# Fitting a helical minibinder to a DUF1844 domain

A surface that mixes greasy side chains with charged ones poses a chemical problem: a binder must cover the former without stripping water from the latter and leaving them unpartnered. The largely helical site on this DUF1844 domain-containing protein, from unclassified Candidatus Omnitrophota, was such a surface. All structures and binding effects here were computed, not measured, and may be mistaken.

Target sequence: MEEKKIPDIWDVNFINFINGLGLECLMALGKLENPVTKKKESDLRQARYVIDTLDMLREKTKGNLAEDEQKILDEMLVYLKMLFVEVNQEGKDTTND

Starting binder, 72 residues: QDYNLSRKERRRYRSMKRKKDAKIEKMAKELADAVKKLLEEEEEEEDDDEEEVLRIVLRLMAYIIVYALFID

Folding the sequences together gives this model.
């Protein structure tokens, strides 16, 4: 039996779901312009909430993800957490807290 | 409190940061330009589907993030 699998960004699946969260986090970190407001605005409290949500999902799905799903989630969390640390440090380095 | 990442994780981040940041920025610019052009065309045609365009853009941006993570 042969099935053709075509990526579908409208499909409801775990990878597509966490990609949406990743996008929200990047906007909250000021790395992406919000296409509605056309502004780059950082909100570290929101970014922290989204990263912690992804961490919670990793915990809740432990042992139940496919290998590629687990790898994507792990790498996403490393990338976003380091971006958070970097943006947070840049705020302190400008010194007008 | 801040996140505590290992030395290996910090090195991995530095290795991927430049490439992923550049890719995300390029794709975000291309999508923003496409959205701007589409909105200008809808204004001429009196077609007001701004919400649908934004949904498409947001899903495309989510796809870009997956691509950036996979190409590592």
């Amino acid at each position: 039996m042969e099935e053709k699998k075509i990526p579908d960004i409208w499909d409801v699946n775990f990878i597509n779901f966490i990609n949406g969260l990743g996008l929200e986090c990047l906007m909250a970190l000021g790395k992406l312009e919000n296409p509605v407001t056309k502004k780059k605005e950082s909100d570290l409290r929101q970014a922290r909430y989204v990263i912690d949500t992804l961490d919670m999902l990793r915990e809740k799905t432990k042992g139940n993800l496919a290998e590629d799903e687990q790898k994507i989630l792990d790498e996403m969390l490393v990338y976003l957490k380091m971006l958070f640390v970097e943006v947070n440090q840049e705020g302190k380095d400008t010194t007008n807290d | 409190q801040d996140y505590n990442l290992s030395r290996k994780e910090r090195r991995r981040y530095r290795s991927m940061k430049r490439k992923k940041d550049a890719k995300i920025e390029k794709m975000a610019k291309e999508l923003a330009d496409a959205v701007k052009k589409l909105l200008e065309e809808e204004e001429e045609e009196e077609d007001d589907d701004e919400e649908e365009v934004l949904r498409i853009v947001l899903r495309l941006m989510a796809y870009i993030i997956v691509y950036a993570l996979f190409i590592d």

The binder met the target with an N-terminal loop and two helices. Each variant added two mutations to the incumbent, the best design so far, and was compared with it. Mutations always refer to the binder, and target residues are marked as such.

## 1. Y3→L and R12→K

Y3 lay against target R48, I51, K81 and F84 and hydrogen-bonded to target R48 and D52, while R12 formed a salt bridge with target E75. The variant was a poorer predicted binder and could not be placed reliably. Lysine kept the charge, but leucine lacked tyrosine's ring and hydroxyl, plausibly the greater loss.

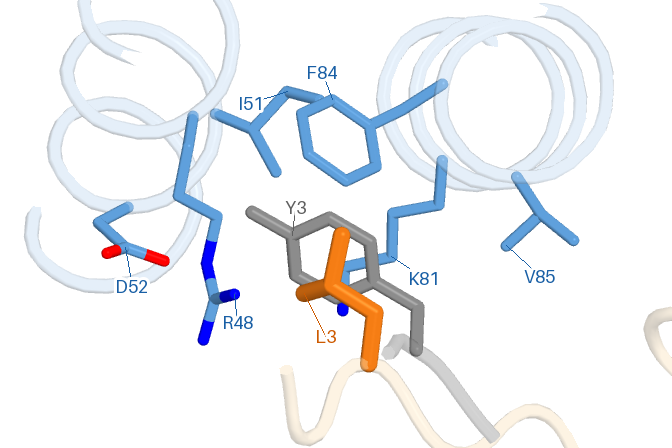
Y3→L near target R48, I51, D52, K81 and F84, with the old side chain gray, the new one orange and the target's residues blue. Only one of the repeated predictions is pictured each time, with dashes for its possible hydrogen bonds; the text goes by what most predictions agree on, which may be fewer bonds.

## 2. R10→K and I24→P

In helix 1, R10 touched target M82, and I24 touched target L32 and Y79. The pair was predicted to be harmful, and the binder's position became uncertain. Proline has no backbone NH to donate and may have disrupted the helix.

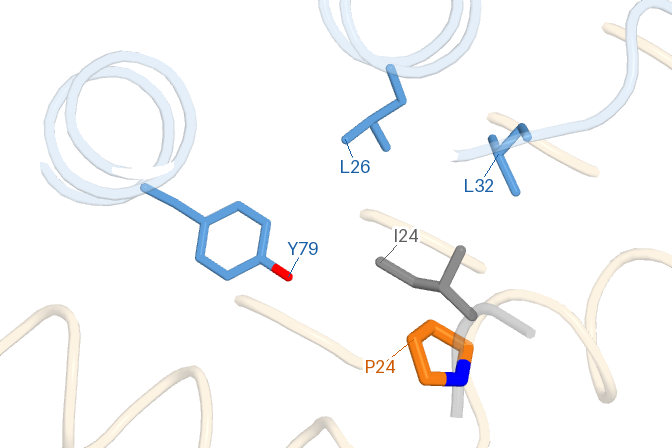
I24→P beside target L26, L32 and Y79.

## 3. R12→L and S15→R

R12 paired with target E75, whereas its helix 1 neighbor S15 had no lasting contact. These mutations were predicted to be harmless, with no real gain, so the incumbent stayed. L12 reached target V78, R15 found no partner, and binder D21 lost its hydrogen bond to target Y79. New nonpolar packing may have offset the polar losses.

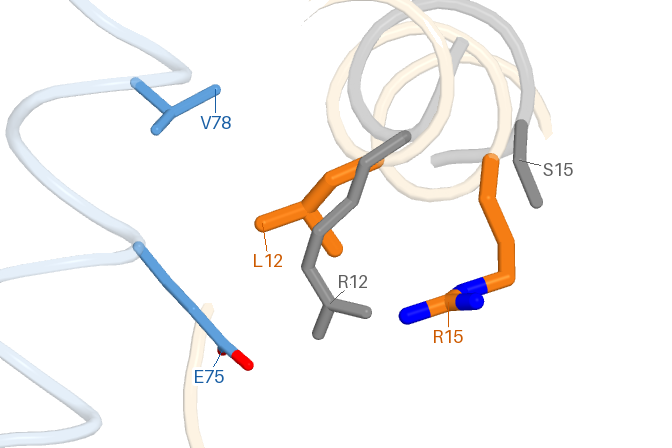
R12→L and S15→R with target E75 and V78.

## 4. M16→R and D21→K

Both helix 1 residues met target Y79, M16 by packing and D21 by a hydrogen bond. The variant was less likely to bind, by the model, and had no dependable placement. Two more positive charges on an already basic helix may have suited the tyrosine's surroundings poorly.

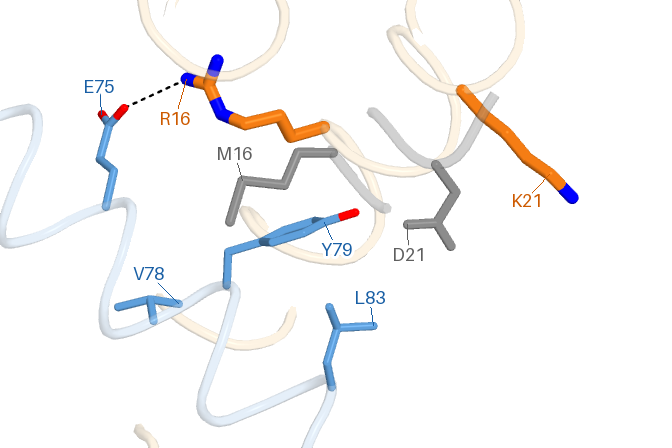
M16→R and D21→K near target E75, V78, Y79 and L83.

## 5. L5→R and L58→I

The loop residue L5 nestled among target V78, K81 and M82, while L58 in helix 2 only grazed target L23 and P35. The mutations were predicted to diminish binding sharply, leaving no trustworthy arrangement. Arginine would have brought charge into a greasy patch beside a lysine, a likely but unisolated cause.

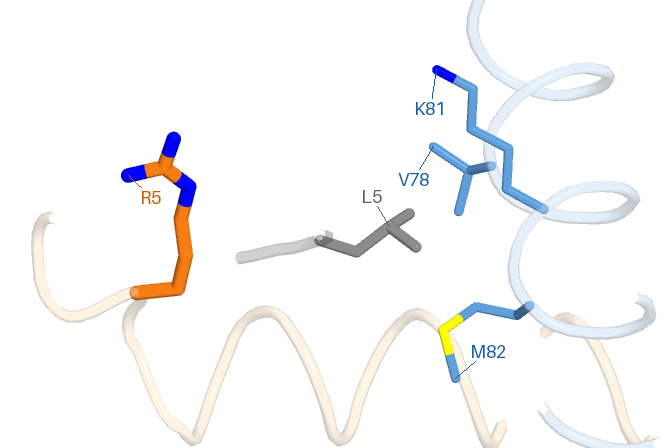
L5→R near target V78, K81 and M82, with the variant laid onto the earlier design's pose.

## 6. K17→R and L54→I

K17 formed a salt bridge with target E86 close to the like-charged target K31, and L54 in helix 2 rested on target P35 and V36. Conservative as both mutations were, they gave a poorer predicted binder. No credible geometry emerged, so the contacts could not explain why.

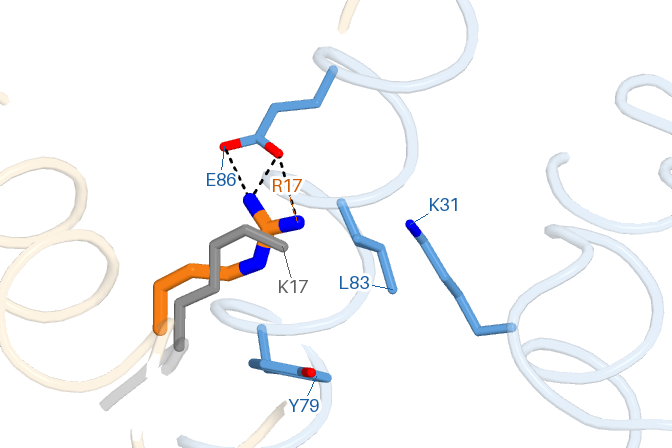
K17→R among target K31, Y79, L83 and E86.

## 7. Y13→F and K20→Y

In helix 1, Y13 covered target Y79, M82 and L83 and hydrogen-bonded to target E86, while K20 lay along target Y79. The model judged this variant less likely to bind and could not settle its position. Phenylalanine lacked the hydroxyl for that bond, and a rigid ring may have substituted badly for lysine's flexible chain.

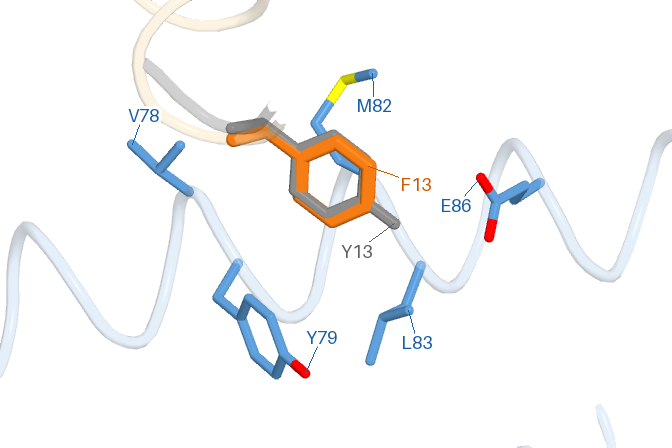
Y13→F with target Y79, M82, L83 and E86.

## 8. R10→P and D21→E

R10 leaned on target M82, and D21 hydrogen-bonded to target Y79. Together the mutations were predicted to be very harmful, with no reliable complex to inspect. Proline could have distorted helix 1, and the longer glutamate could have misplaced the hydrogen-bond acceptor.

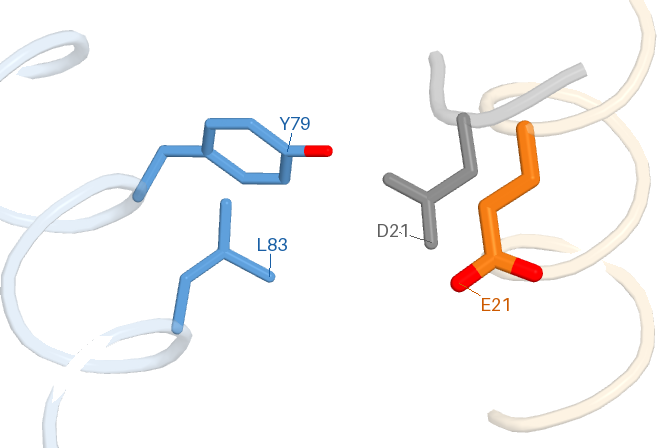
D21→E beside target Y79 and L83.

## 9. I56→L and I71→N

I56 in helix 2 brushed target W10, and I71 in the C-terminal loop had no persistent partner. The pair was predicted to boost binding, and this variant became the incumbent.

L56 made no lasting contact, and N71 only skimmed target I15, N19 and I72. The binder shifted, however: its V35 reached target E33, its L39 and E42 engaged target K38, and its M61 left target L23. The benefit may have come from this repositioning.

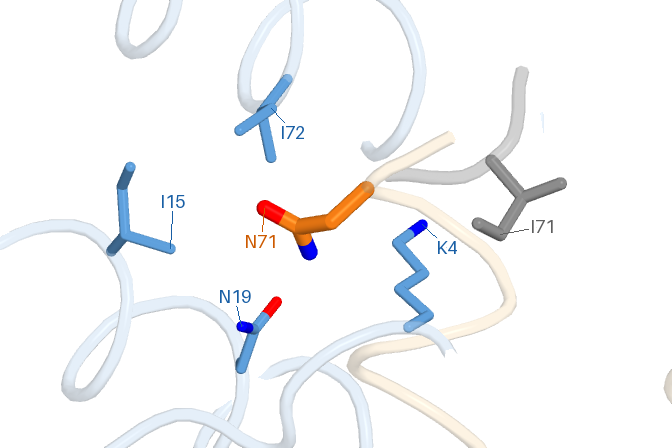
I71→N near target I15, N19 and I72, with the old binder laid onto the new pose.

## 10. D2→N and R59→Y

In the new incumbent, D2 touched target V85 and hydrogen-bonded to target N88, while R59 in helix 2 paired with target E24. The variant was about as likely to bind, by the model, and was not kept. N2 preserved the hydrogen bond, which apparently needed no charge. Y59 exchanged the salt bridge for packing on target L23 and P35, while binder R55 lost contacts, perhaps an even trade.

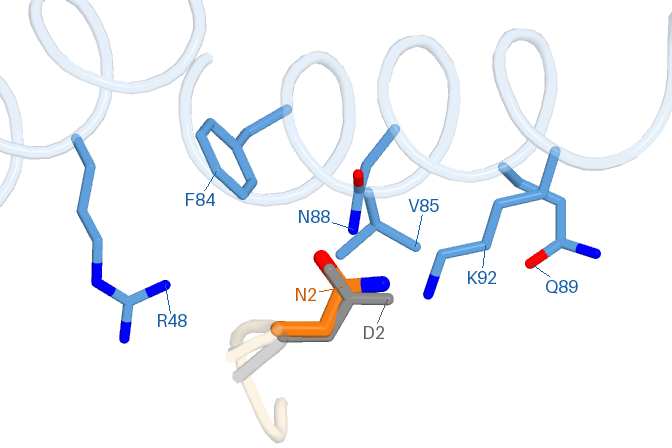
D2→N near target F84, V85 and N88.

## 11. E9→F and F70→I

E9 in helix 1 touched target V78, and F70 at the end of helix 2 covered target M76 and Y79. The result was a far poorer predicted binder whose placement was unresolved. Isoleucine may have failed to cover the same surface as the ring, though new bulk at position 9 could also have interfered.

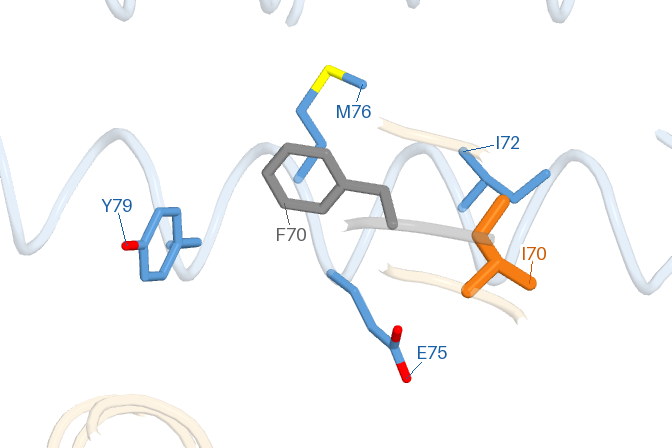
F70→I with target I72, E75, M76 and Y79.

## 12. I65→V and V66→M

In helix 2, I65 had no stable contact in the incumbent, while V66 sat on target N19, G22 and L23. These mutations were predicted to be helpful and were carried forward.

V65 met target L23 and L32, and M66 kept valine's partners while reaching target M76. Binder R59 regained its original contacts with target I9, although the links to target E33 and K38 disappeared. Methionine's flexible length plausibly suited the hollow left by the target's glycine, but the two mutations shared the credit.

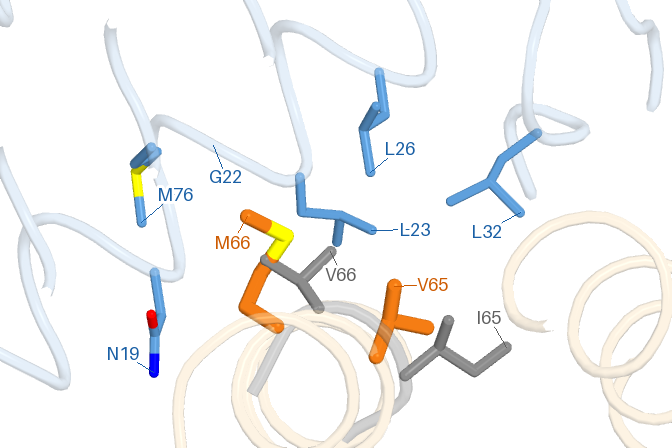
V66→M and I65→V among target N19, G22, L23, L26, L32 and M76.

## 13. I24→L and L58→H

I24 now contacted target L26 and Y79, and L58 contacted target M27 and P35. Predicted binding was essentially unchanged, and the incumbent stood. L24 settled against target L26, K31 and L32, whereas H58 made only glancing contacts. A gain and a loss may have cancelled, or neither mutation mattered much.

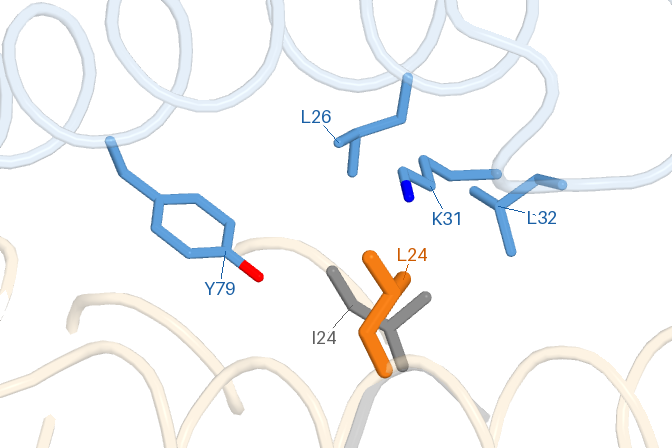
I24→L with target L26, K31, L32 and Y79.

## 14. Q1→N and K20→A

Q1 made a backbone hydrogen bond to target R48, and K20 lay against target Y79. The variant was much less likely to bind, by the model. N1 kept its bond, but A20 scarcely reached the tyrosine, and binder D21 and I24 lost their hold on it too. Lysine's long hydrocarbon stem may have supported this whole cluster.

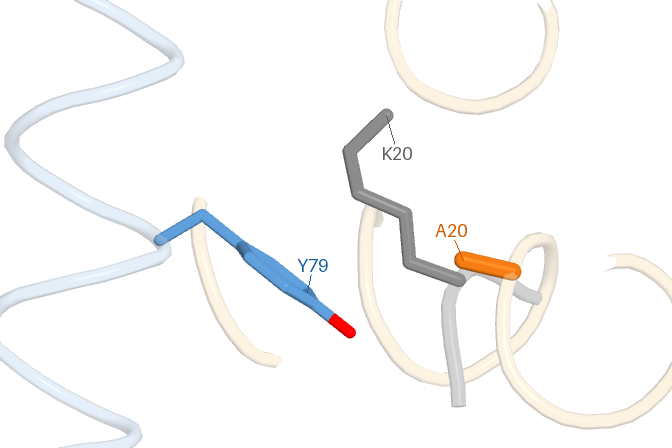
K20→A beside target Y79.

## 15. L5→F and L39→N

L5 fitted against target V78, K81 and M82, while L39 in helix 1 lightly touched target P35 and K38. This combination was predicted to diminish binding greatly. F5 traded target V78 for target V85, N39 rested on target K38, and binder V65 left target L32. Both replacements of L5 accompanied large losses, suggesting that leucine's shape mattered as well as its greasiness.

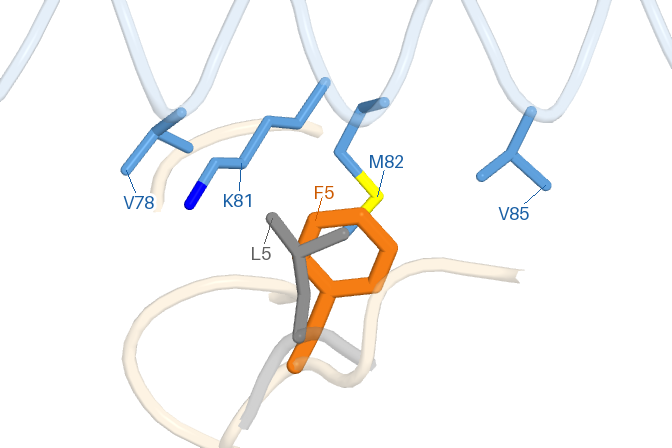
L5→F among target V78, K81, M82 and V85.

## 16. I24→L and Y67→N

I24 contacted target L26 and Y79, and Y67 in helix 2 hardly reached target N19. The variant was a better predicted binder and replaced the incumbent.

L24 again met target L26, K31 and L32, while N67 hydrogen-bonded to target N19. Two amides can pair as donor and acceptor, making this an attractive explanation. Still, I24→L had previously been tested only alongside L58→H, so its share remained unknown.

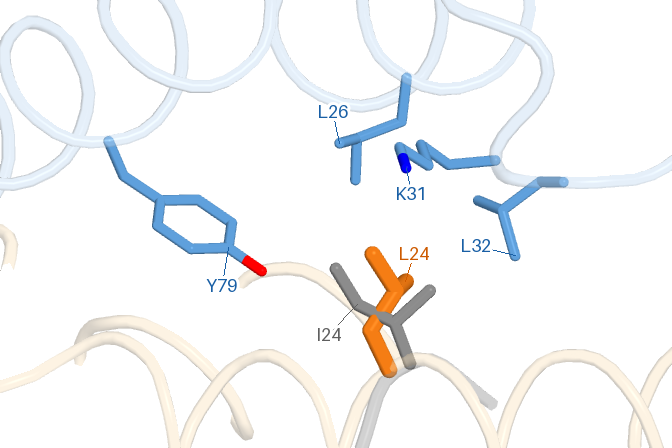
I24→L against target L26, K31, L32 and Y79.

## 17. M27→A and Y63→P

Binder M27 in helix 1 had no regular target contact, and Y63 in helix 2 rested on target I9. The mutations were predicted to be severely harmful. A27 remained unengaged, and P63 touched target P7 instead. Proline probably strained the helix just ahead of M66 and N67, besides removing the ring from target I9.

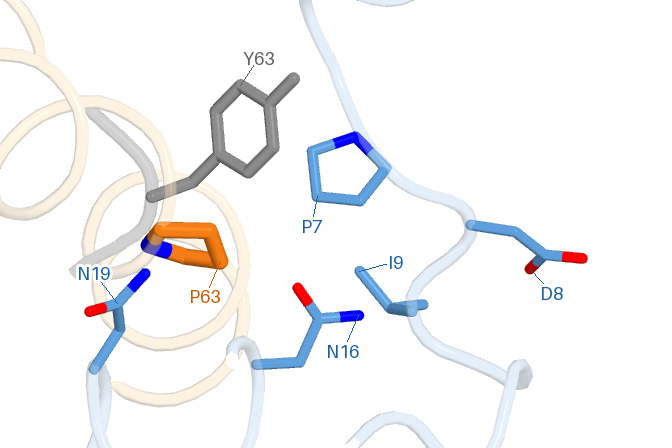
Y63→P near target P7, I9, N16 and N19.

## 18. R12→L and K20→A

R12 lay against target E75 in a salt bridge, and K20 flanked target Y79. A much poorer predicted binder resulted. L12 reached target V78, A20 nearly lost the tyrosine, and the bonds from binder K17 to target E86 and binder D21 to target Y79 vanished. Because R12→L had been tolerated in variant 3, and K20→A had also appeared in variant 14, shortening the lysine was the likelier cause.

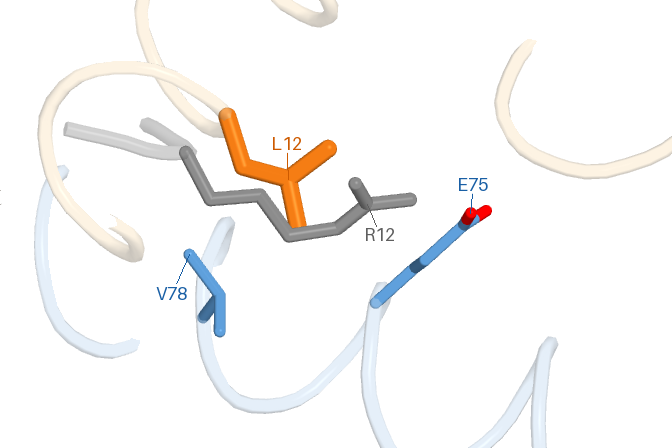
R12→L with target E75 and V78.

## 19. Q1→V and M66→F

Q1 held its backbone hydrogen bond to target R48, and M66 contacted target N19, G22, L26 and M76. By the model, the variant was far less likely to bind. V1 exchanged that bond for contact with target F84. F66 added target L23, but binder L58, N67 and N71 lost their respective contacts with target M27, N19 and I72. The rigid ring may have wedged helix 2 out of place, though the change at position 1 could have contributed.

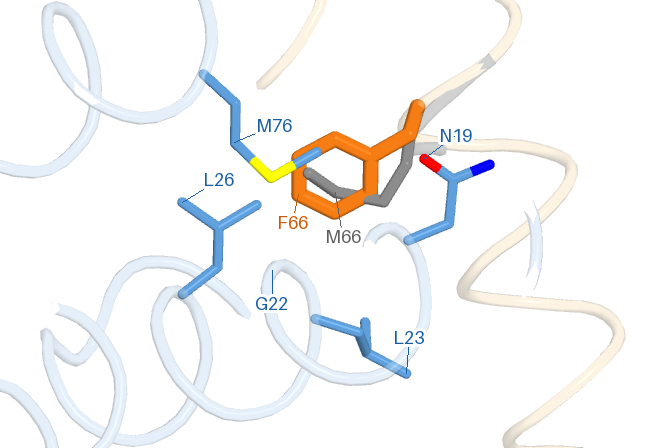
M66→F among target N19, G22, L23, L26 and M76.

## What this target wanted

Variant 16 was the overall best, a far better predicted binder than the start, with a confidently modelled interface. It carried I24→L, I56→L, I65→V, V66→M, Y67→N and I71→N.

Final binder: QDYNLSRKERRRYRSMKRKKDAKLEKMAKELADAVKKLLEEEEEEEDDDEEEVLRLVLRLMAYIVMNALFND

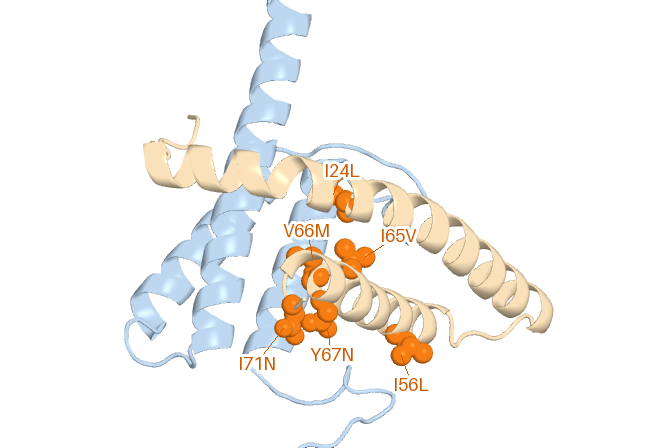
The whole final complex, with the target pale blue, the binder pale orange and side chains that differ from the start as orange spheres.

Paired mutations made single-position rules tentative. In the binder's N-terminal loop, the predictions favored a ring with a hydroxyl at position 3, spanning target F84 and D52, and leucine at 5 against target V78 and M82. On helix 1, they favored surrounding target Y79 with tyrosine at 13, methionine at 16, a long lysine at 20 and aspartate at 21, with Y13 and K17 also engaging target E86. Leucine suited position 24 beside target L26 and L32.

On helix 2, the predictions favored Y63 on target I9, a flexible methionine at 66 over target G22 and M76, a small amide at 67 facing target N19, and an aromatic ring at 70 against target M76 and Y79. Positions 2, 12, 15 and 59 appeared more forgiving. The changes to avoid, as predicted, were proline within either helix, charge or an aromatic ring at 5, a ring at 66, and shortening or stiffening the side chain at 20.